User: The target is guanylate kinase from Pilimelia terevasa.

Target sequence: MPALVLYGAPAAGKDTVTDALKRISPRYSLFPRLKVGPGKTAGYRMSSEAAIEALRAAKEIVWENRRYAALYAIDRPMLDMMLTKGNIPILHMGQPEGIEAVVRHVGPKRCVVVHLWCARVEAIRRLKLRDSVSVAARLKAWDDTPEILSPCLRIDTGVTKPPVTAALIHAQMPDHRRDGALAPPMPG

Starting nanobody, numbered sequentially along the chain: QVQLVESGGGLVQAGGSLRLSCAASGSILSGGIVGWYRQAPGKQRELVAAITDGGSTQYADSVKGRFTISRDNAKNTVYLQMNSLKPGDTAVYYCNLIRLKGDRFTAYWGQGTQVTVSS

The two are predicted to dock like this:
């Protein structure tokens, strides 16, 4: 089964596009990263430093990063289990290195990478609407998010609404015939 | 059941032009999103261009400025004008129709048309 990487800065629309994809097919599922440390727990598998070190020693970490006092990890057992069960894991990424790690693990023919972006003015508007006290920090993260140079689907979410964006992504996914869409024949 | 028929593919020299057509049975293009996708041997299928019922367009970076998608609702047809073709544009091109009915998503595909760009 394929994996989907949604790359983009904060406020680029990763969450709304994820929700729209889930309405197209129940196979889409946000990857529940392992997390160690403080902060939001919803959507994560809370873990420990010892558990992460065991996975690291076994070479079972696909990608990890630290943000403030928290560690986040994409682990091989969960990713492979989702793919084997016929799910399409969605991985939100803000760093090109993470894209490369996931593509290396899943394989380039079974991993679709989509760059979601919007104009800076639109990002500011979206961040302020969330009424976040961390607007400045999130805007810095937006400014620090690099362009990616590898070929990928790029969609301006400032002008393309989430249902349309999700439909265009879904049509690019390989082997999705069980989701009610008719895929073109695979080359021999 | 919806049928999409692509035409206009073929062999062309680098720098040349082709115009692909996607004709749909009935008046189904209204209210839908039409996209052109391409797939070369050994590569992922990729979106080339898309047009909504309202006329909004989206293009892959690799074709921006060279390709133009357009829609003729009277003829129930969508076109892809491909200019300044490069050997890297060689692929099978597929037309796709996406319909959003309420909260249901349905996609239809044509059989594909070959575009070959020689040096």
């Amino acid at each position: 089964m394929p994996a989907l990487v949604l790359y983009g800065a904060p406020a680029a629309g990763k969450d709304t596009v994820t929700d729209a994809l889930k309405r197209i097919s129940p196979r889409y599922s946000l990857f529940p990263r392992l997390k160690v440390g403080p902060g939001k727990t919803a959507g994560y598998r809370m873990s420990s430093e010892a558990a992460i070190e065991a996975l690291r020693a076994a070479k079972e970490i696909v990608w990890e990063n630290r943000r403030y006092a928290a560690l986040y990890a994409i682990d091989r057992p969960m990713l492979d289990m989702m793919l084997t069960k016929g799910n399409i894991p969605i991985l939100h990424m803000g760093q090109p290195e993470g894209i490369e790690a996931v593509v290396r693990h899943v394989g380039p023919k079974r991993c679709v990478v989509v760059h979601l972006w919007c104009a800076r003015v639109e990002a500011i508007r979206r961040l302020k609407l969330r009424d976040s006290v961390s607007v400045a920090a999130r805007l810095k993260a937006w400014d620090d998010t690099p362009e990616i140079l590898s070929p990928c689907l790029r969609i301006d979410t400032g002008v393309t609404k989430p249902p349309v964006t999700a439909a265009l992504i879904h049509a690019q996914m390989p082997d999705h015939r069980r989701d009610g869409a008719l895929a073109p024949p695979m080359p021999g | 059941q919806v049928q999409l028929v692509e035409s206009g593919g073929g062999l062309v020299q680098a720098g040349g032009s082709l115009r692909l057509s996607c004709a749909a049975s009935g008046s189904i293009l209204s209210g839908g999103i039409v996209g052109w996708y391409r797939q070369a041997p050994g590569k992922q299928r990729e979106l080339v261009a898309a047009i909504t019922d309202g006329g909004s367009t989206q293009y892959a970076d690799s074709v921006k400025g060279r390709f133009t998608i357009s829609r003729d609702n009277a003829k129930n047809t969508v076109y892809l004008q491909m200019n300044s073709l490069k050997p890297g544009d060689t692929a099978v091109y597929y037309c796709n129709l996406i319909r959003l009915k309420g909260d249901r998503f349905t996609a239809y595909w044509g059989q594909g048309t070959q575009v070959t760009v020689s040096s």

Reply: All structures and binding effects here are computed predictions, not measurements.

User: What happens with leucine in place of both Ile33 and Phe105 in the binder?

Reply: The pair is expected to hurt, so the starting design remains the running best. Ile33 in CDR1 rests on target Val164, and Phe105 in CDR3 lies against target Ile24, Ala167 and His170. The variant has no reliable pose. Leucine may fit these helical surfaces less well, but neither edit can be blamed alone.

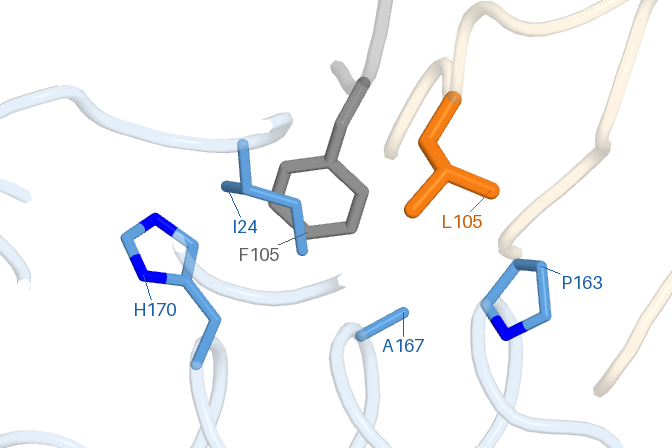
Leucine (orange) in place of Phe105 (gray), with target Ile24, Pro163, Ala167 and His170 in blue. The close-ups each come from a single predicted structure, whose polar contacts are dashed; the text follows the consensus of the predictions, so the two can differ.

User: And glutamate in place of Gln58, in CDR2?

Reply: This is expected to hurt and is dropped. Gln58 packs against target Ile155, while the variant cannot be placed with confidence. Glutamate is similar in size, so its charge may be the difficulty.

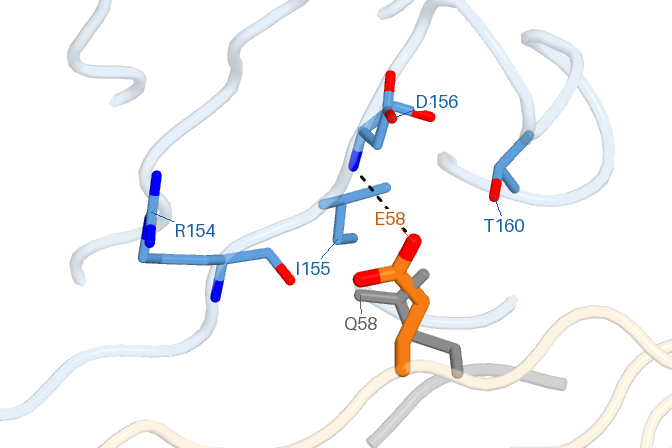
Glutamate in place of Gln58, with target Arg154, Ile155, Asp156 and Thr160.

User: What about arginine in place of Ile98, in CDR3?

Reply: Arginine is expected to hurt, so Ile98 stays. The isoleucine sits against target Ala167 and Leu168. The variant's pose is uncertain, but a long, charged side chain probably suits that nonpolar patch poorly.

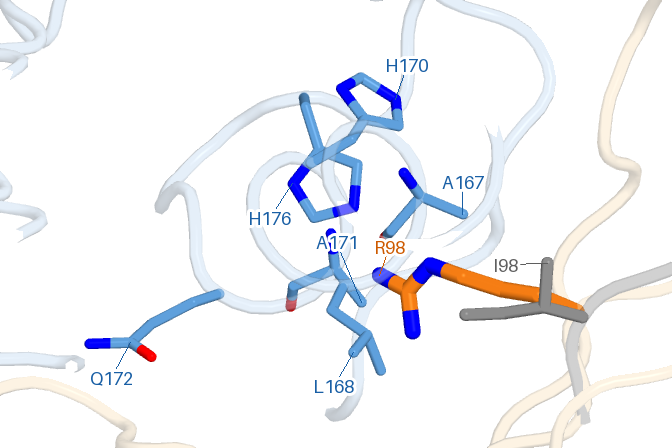
Arginine in place of Ile98, overlaid on the earlier pose near target Ala167, Leu168 and Ala171.

User: Tryptophan in place of Gln58, with glutamine in place of Phe105?

Reply: Together they are expected to hurt, and neither is kept. Gln58 meets target Ile155, and Phe105 covers target Ile24, Ala167 and His170; no dependable pose emerges for their replacements. Extra bulk at 58 or the loss of a nonpolar ring at 105 could be responsible.

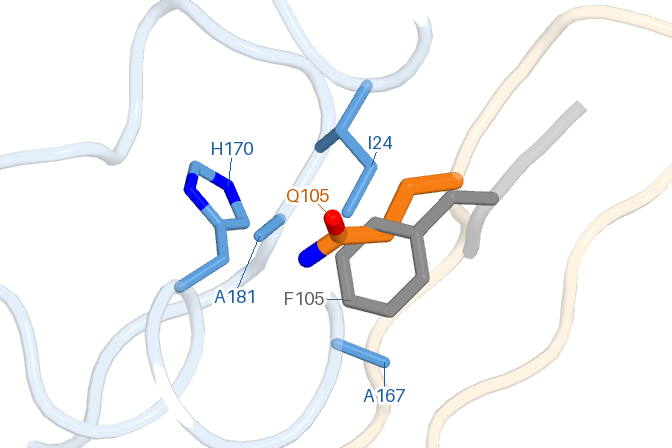
Glutamine in place of Phe105, overlaid on the earlier pose near target Ile24, Ala167 and His170.

User: How about glutamate in place of Ile98 and proline in place of Leu100?

Reply: These CDR3 edits are expected to hurt and are set aside. Ile98 contacts target Ala167 and Leu168, while Leu100 only grazes target Pro163. The new contacts are uncertain. Burying a charge or constraining the loop with proline might each carry a cost.

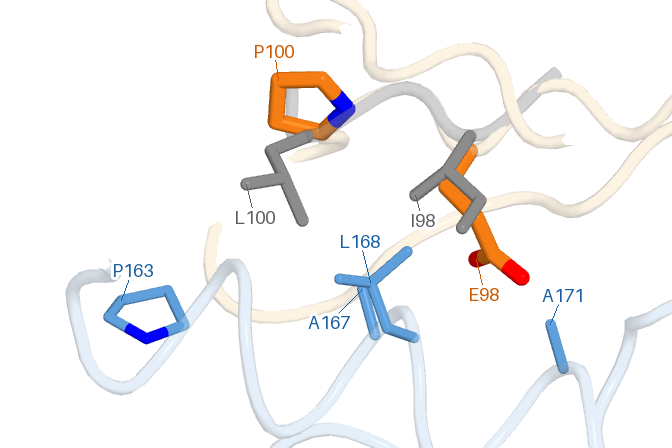
Glutamate in place of Ile98 and proline in place of Leu100, overlaid on the earlier pose near target Pro163, Ala167 and Leu168.

User: What does isoleucine in place of Ser56 do?

Reply: It is expected to help, and it joins the running best. This CDR2 serine has no steady partner, whereas isoleucine reaches Val159 in a target loop, plausibly shielding nonpolar surface from water. Binder Asp61 also gains contact with target Arg154.

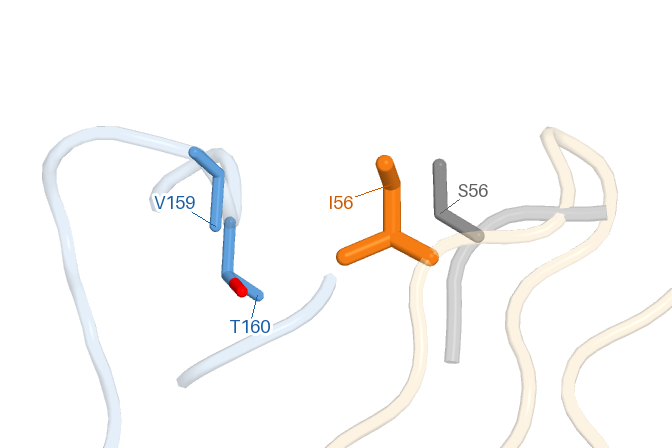
Isoleucine in place of Ser56, with target Val159 and Thr160.

User: And proline in place of Leu100 as the only edit?

Reply: Proline alone is expected to hurt, so leucine stays. In the running best, Leu100 lies along target Pro163, Val164 and Ala167. The variant lacks a trustworthy pose; proline may shorten the reach or bend CDR3 unfavorably.

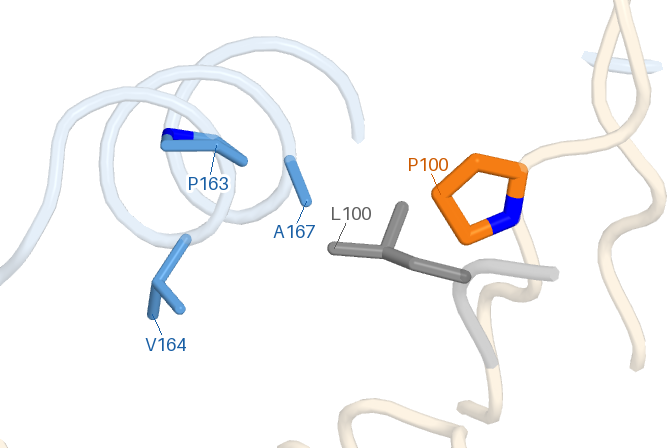
Proline in place of Leu100, with target Pro163, Val164 and Ala167.

User: Valine in place of Ile98?

Reply: Even this small edit is expected to hurt and is dropped. Isoleucine packs against target Ala167, but valine only brushes target Ala167 and Ala171. With one carbon fewer, it seems too short to fill the space over these small residues.

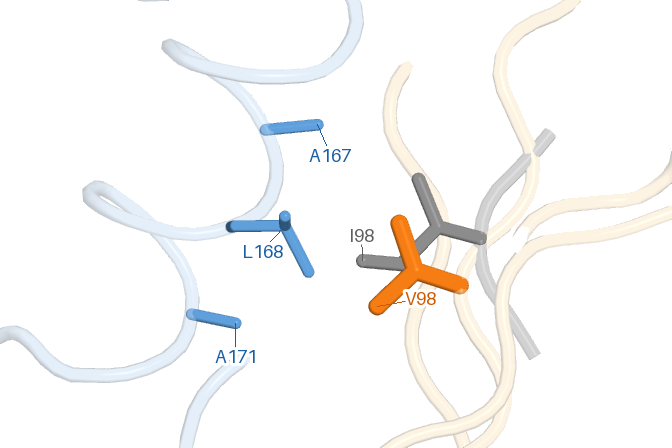
Valine in place of Ile98, with target Ala167, Leu168 and Ala171.

User: What of phenylalanine in place of Ile56, plus isoleucine in place of Phe105?

Reply: That combination is expected to hurt badly, leaving the running best unchanged. Ile56 touches target Val159, and Phe105 spans target Ile24, Ala167 and His170. The variant cannot be positioned reliably. Both replacements are nonpolar, which suggests shape matters at one or both sites.

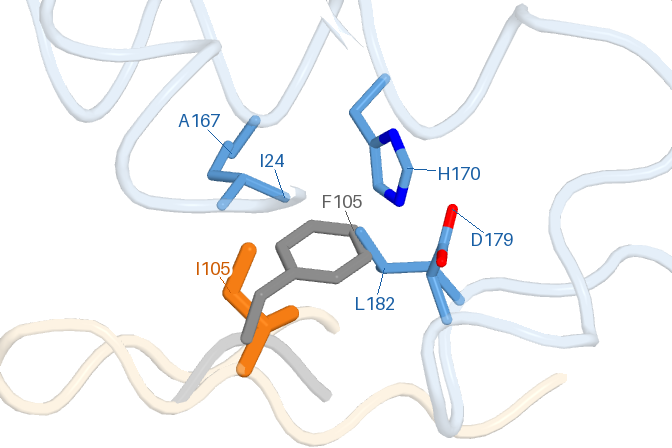
Isoleucine in place of Phe105, with target Ile24, Ala167 and His170.

User: Isoleucine in place of Ala107, in CDR3?

Reply: Little difference is expected, so alanine stays. It skims target Ala181 and Leu182, while isoleucine settles on target Ala171. Binder Arg45 loses its packing against target Pro184, perhaps offsetting the gain.

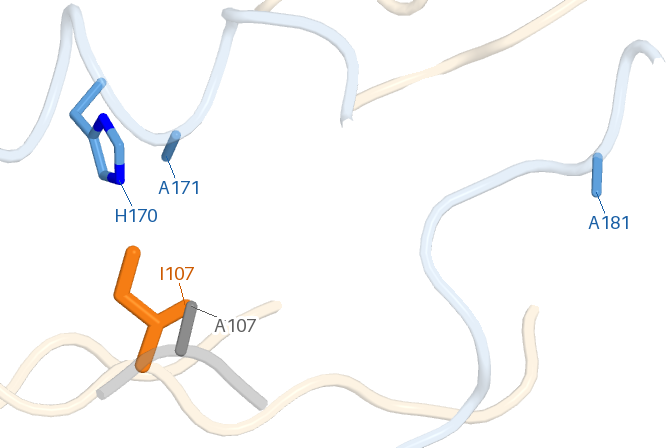
Isoleucine in place of Ala107, with target His170, Ala171 and Ala181.

User: How does lysine in place of Arg104 fare?

Reply: It is expected to help and is carried forward. Neither side chain at this CDR3 position steadily touches the target. Elsewhere, binder Gln44 loses a hydrogen bond to the backbone of target Lys109, and binder Arg45 and Ala50 lose packing against target Pro184 and Leu168, respectively. The contacts do not explain the improvement.

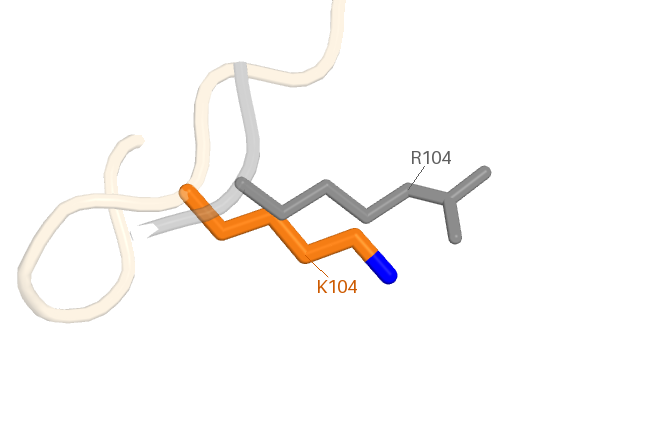
Lysine in place of Arg104, with no target residue close enough to draw.

User: Aspartate in place of Leu100?

Reply: This is expected to hurt a great deal and is discarded. Leu100 rests against target Pro163 and Ala167. No clear pose emerges with aspartate, whose short, charged side chain is probably a poor partner for those nonpolar residues.

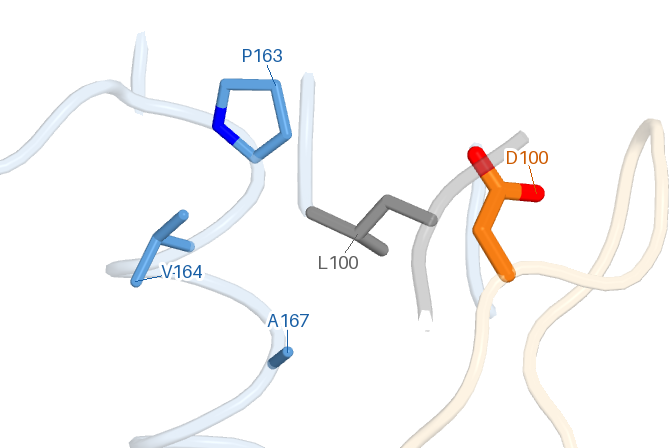
Aspartate in place of Leu100, with target Pro163, Val164 and Ala167.

User: What about methionine in place of Ile56?

Reply: The expected effect is about neutral, and isoleucine remains. In the running best, Ile56 only lightly touches target Val159 and Thr160. Methionine packs against that threonine, and binder Gln44 regains its bond to target Lys109. The site seems to accept either side chain.

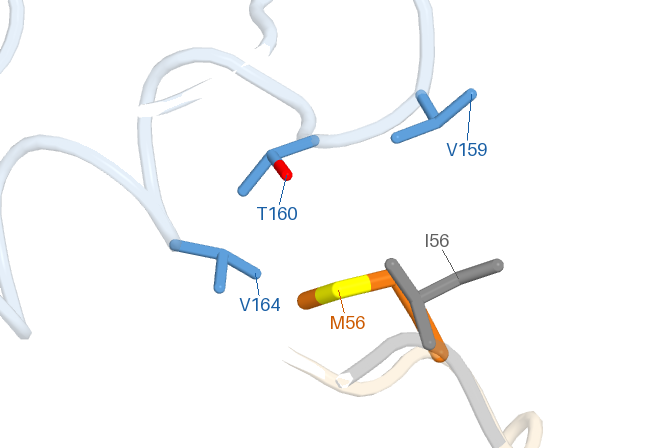
Methionine in place of Ile56, with target Val159, Thr160 and Val164.

User: Valine in place of Ile33, together with threonine in place of Lys101?

Reply: They are expected to hurt severely, so both are dropped. Valine keeps isoleucine's contact with target Val164, and neither residue at 101 in CDR3 has a steady partner. Binder Ala50 regains target Leu168, but binder Leu100 and Asp103 lose target Ala167 and Arg23, respectively. CDR3 may be disturbed, though this round cannot say by which edit.

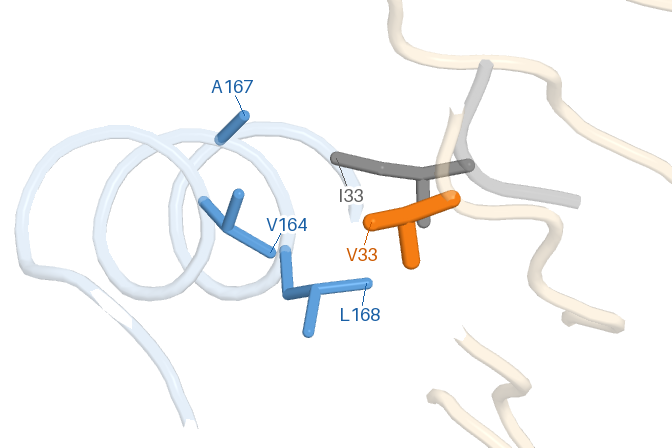
Valine in place of Ile33, with target Val164, Ala167 and Leu168.

User: And leucine in place of Thr57, in CDR2?

Reply: Leucine is expected to help, giving a new running best. Neither residue holds a contact with the target. However, binder Thr52 now meets target Val164, binder Gln44 bonds to the backbone of target Lys109, and binder Gln58 leaves target Ile155. The benefit may be indirect, through how CDR2 sits.

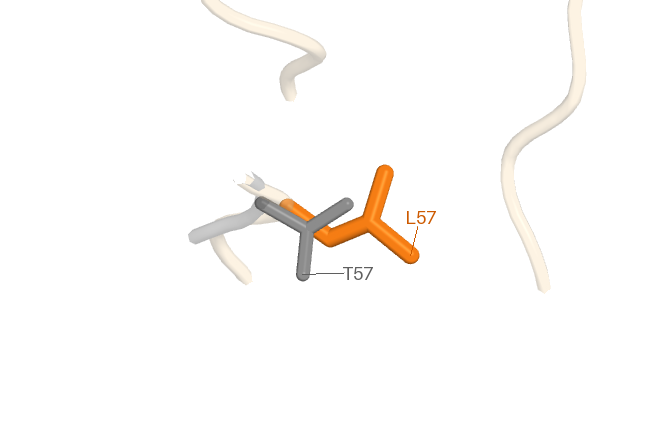
Leucine in place of Thr57, with no target residue close enough to draw.

User: What comes of isoleucine in place of Leu29 and phenylalanine in place of Ala107?

Reply: The pair is expected to help, and both enter the running best. Position 29 in CDR1 has no steady contact before or after. Ala107 has none at this stage either, but phenylalanine covers target Ala167, His170 and Ala171. The pose shifts: binder Phe105 gains target Pro163, while binder Leu100 leaves target Pro163, Val164 and Ala167. A broad ring over small helical residues is a plausible benefit, although neither edit is tested alone.

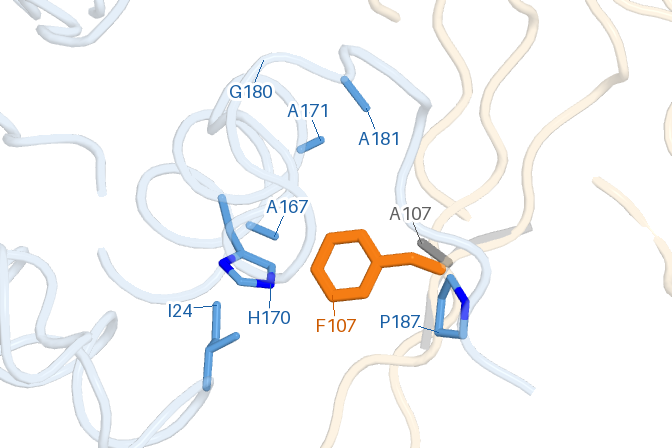
Phenylalanine in place of Ala107, with target Ala167, His170 and Ala171.

User: Glutamate in place of Gln58, with tryptophan in place of Phe105?

Reply: These are expected to hurt greatly, and neither is kept. The pose moves, and Gln58's hydrogen bond to the backbone of target Arg154 gives way to one from glutamate to target Thr160. Tryptophan retains target Pro163 but lacks phenylalanine's contacts with target Ile24 and Ala167. The larger ring may fit poorly, though glutamate alone is also unfavorable in an earlier round.

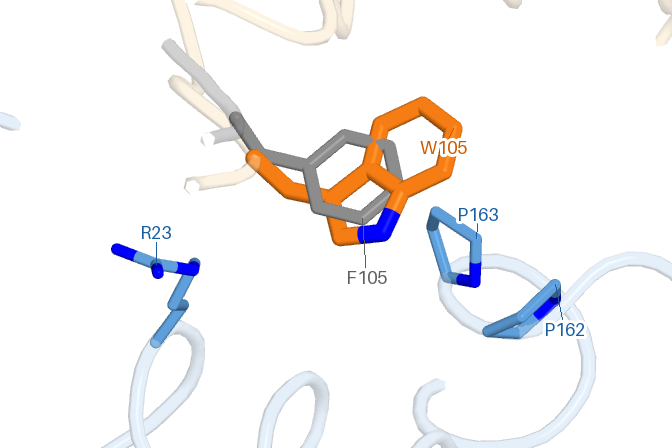
Tryptophan in place of Phe105, with the old binder overlaid on the new pose near target Arg23, Pro162 and Pro163.

User: What does arginine in place of Ile98 do in this running best?

Reply: Here it is expected to hurt badly, so isoleucine stays. Ile98 still sits on target Ala167, and the variant again has no reliable pose. Taken with glutamate and valine, this suggests a site that needs both nonpolar character and a close fit.

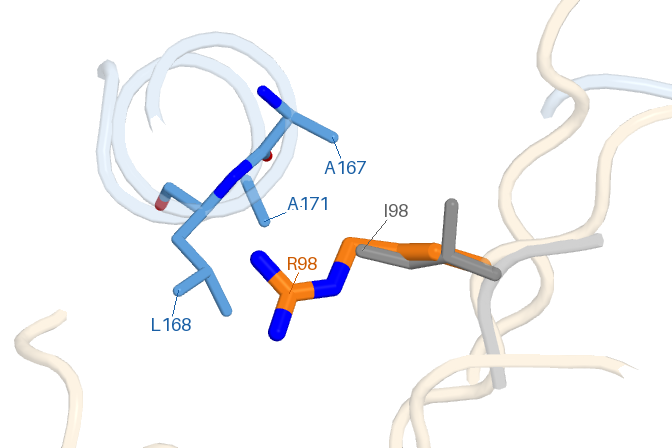
Arginine in place of Ile98, overlaid on the earlier pose near target Ala167, Leu168 and Ala171.

User: Which design is best overall?

Reply: The one carrying Ile29, Ile56, Leu57, Lys104 and Phe107. It is predicted to be far better than the start, with a confidently modelled interface.

Its sequence: QVQLVESGGGLVQAGGSLRLSCAASGSIISGGIVGWYRQAPGKQRELVAAITDGGILQYADSVKGRFTISRDNAKNTVYLQMNSLKPGDTAVYYCNLIRLKGDKFTFYWGQGTQVTVSS

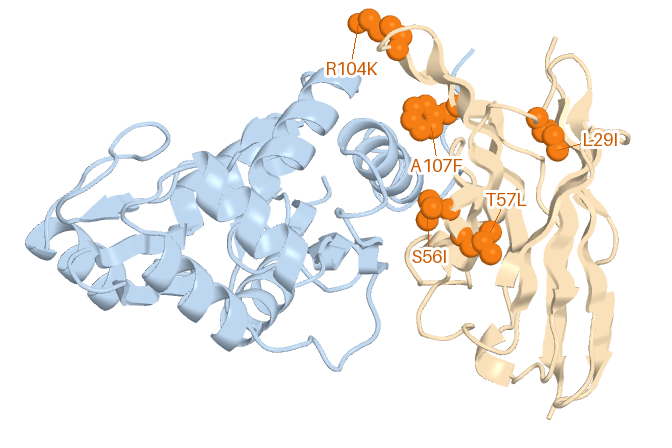
The final complex, with the target pale blue, the binder pale orange and side chains that differ from the start as orange spheres.

User: What does this target want from a binder?

Reply: The predictions favor well-fitted nonpolar side chains along the target helix from Pro163 to Gln172. Binder Ile33 and Thr52 cover target Val164, while binder Ile98, Phe105 and Phe107 gather around target Ala167, with Phe105 also reaching target Ile24. Isoleucine or methionine suits binder position 56, beside target Val159 and Thr160. Binder Leu57 and Lys104 are favored without steady contacts of their own.

The unedited framework carries much of the rest. Its Tyr37, Gln44 and Arg45, like Gln58 in CDR2, offer hydrogen bonds to the target backbone, while its Leu47, Tyr94 and Trp109 provide packing.

The predictions disfavor charge at binder positions 98 and 100, glutamate at 58, valine at 98 and proline at 100. They also favor keeping Phe105, although every replacement there comes with a second edit.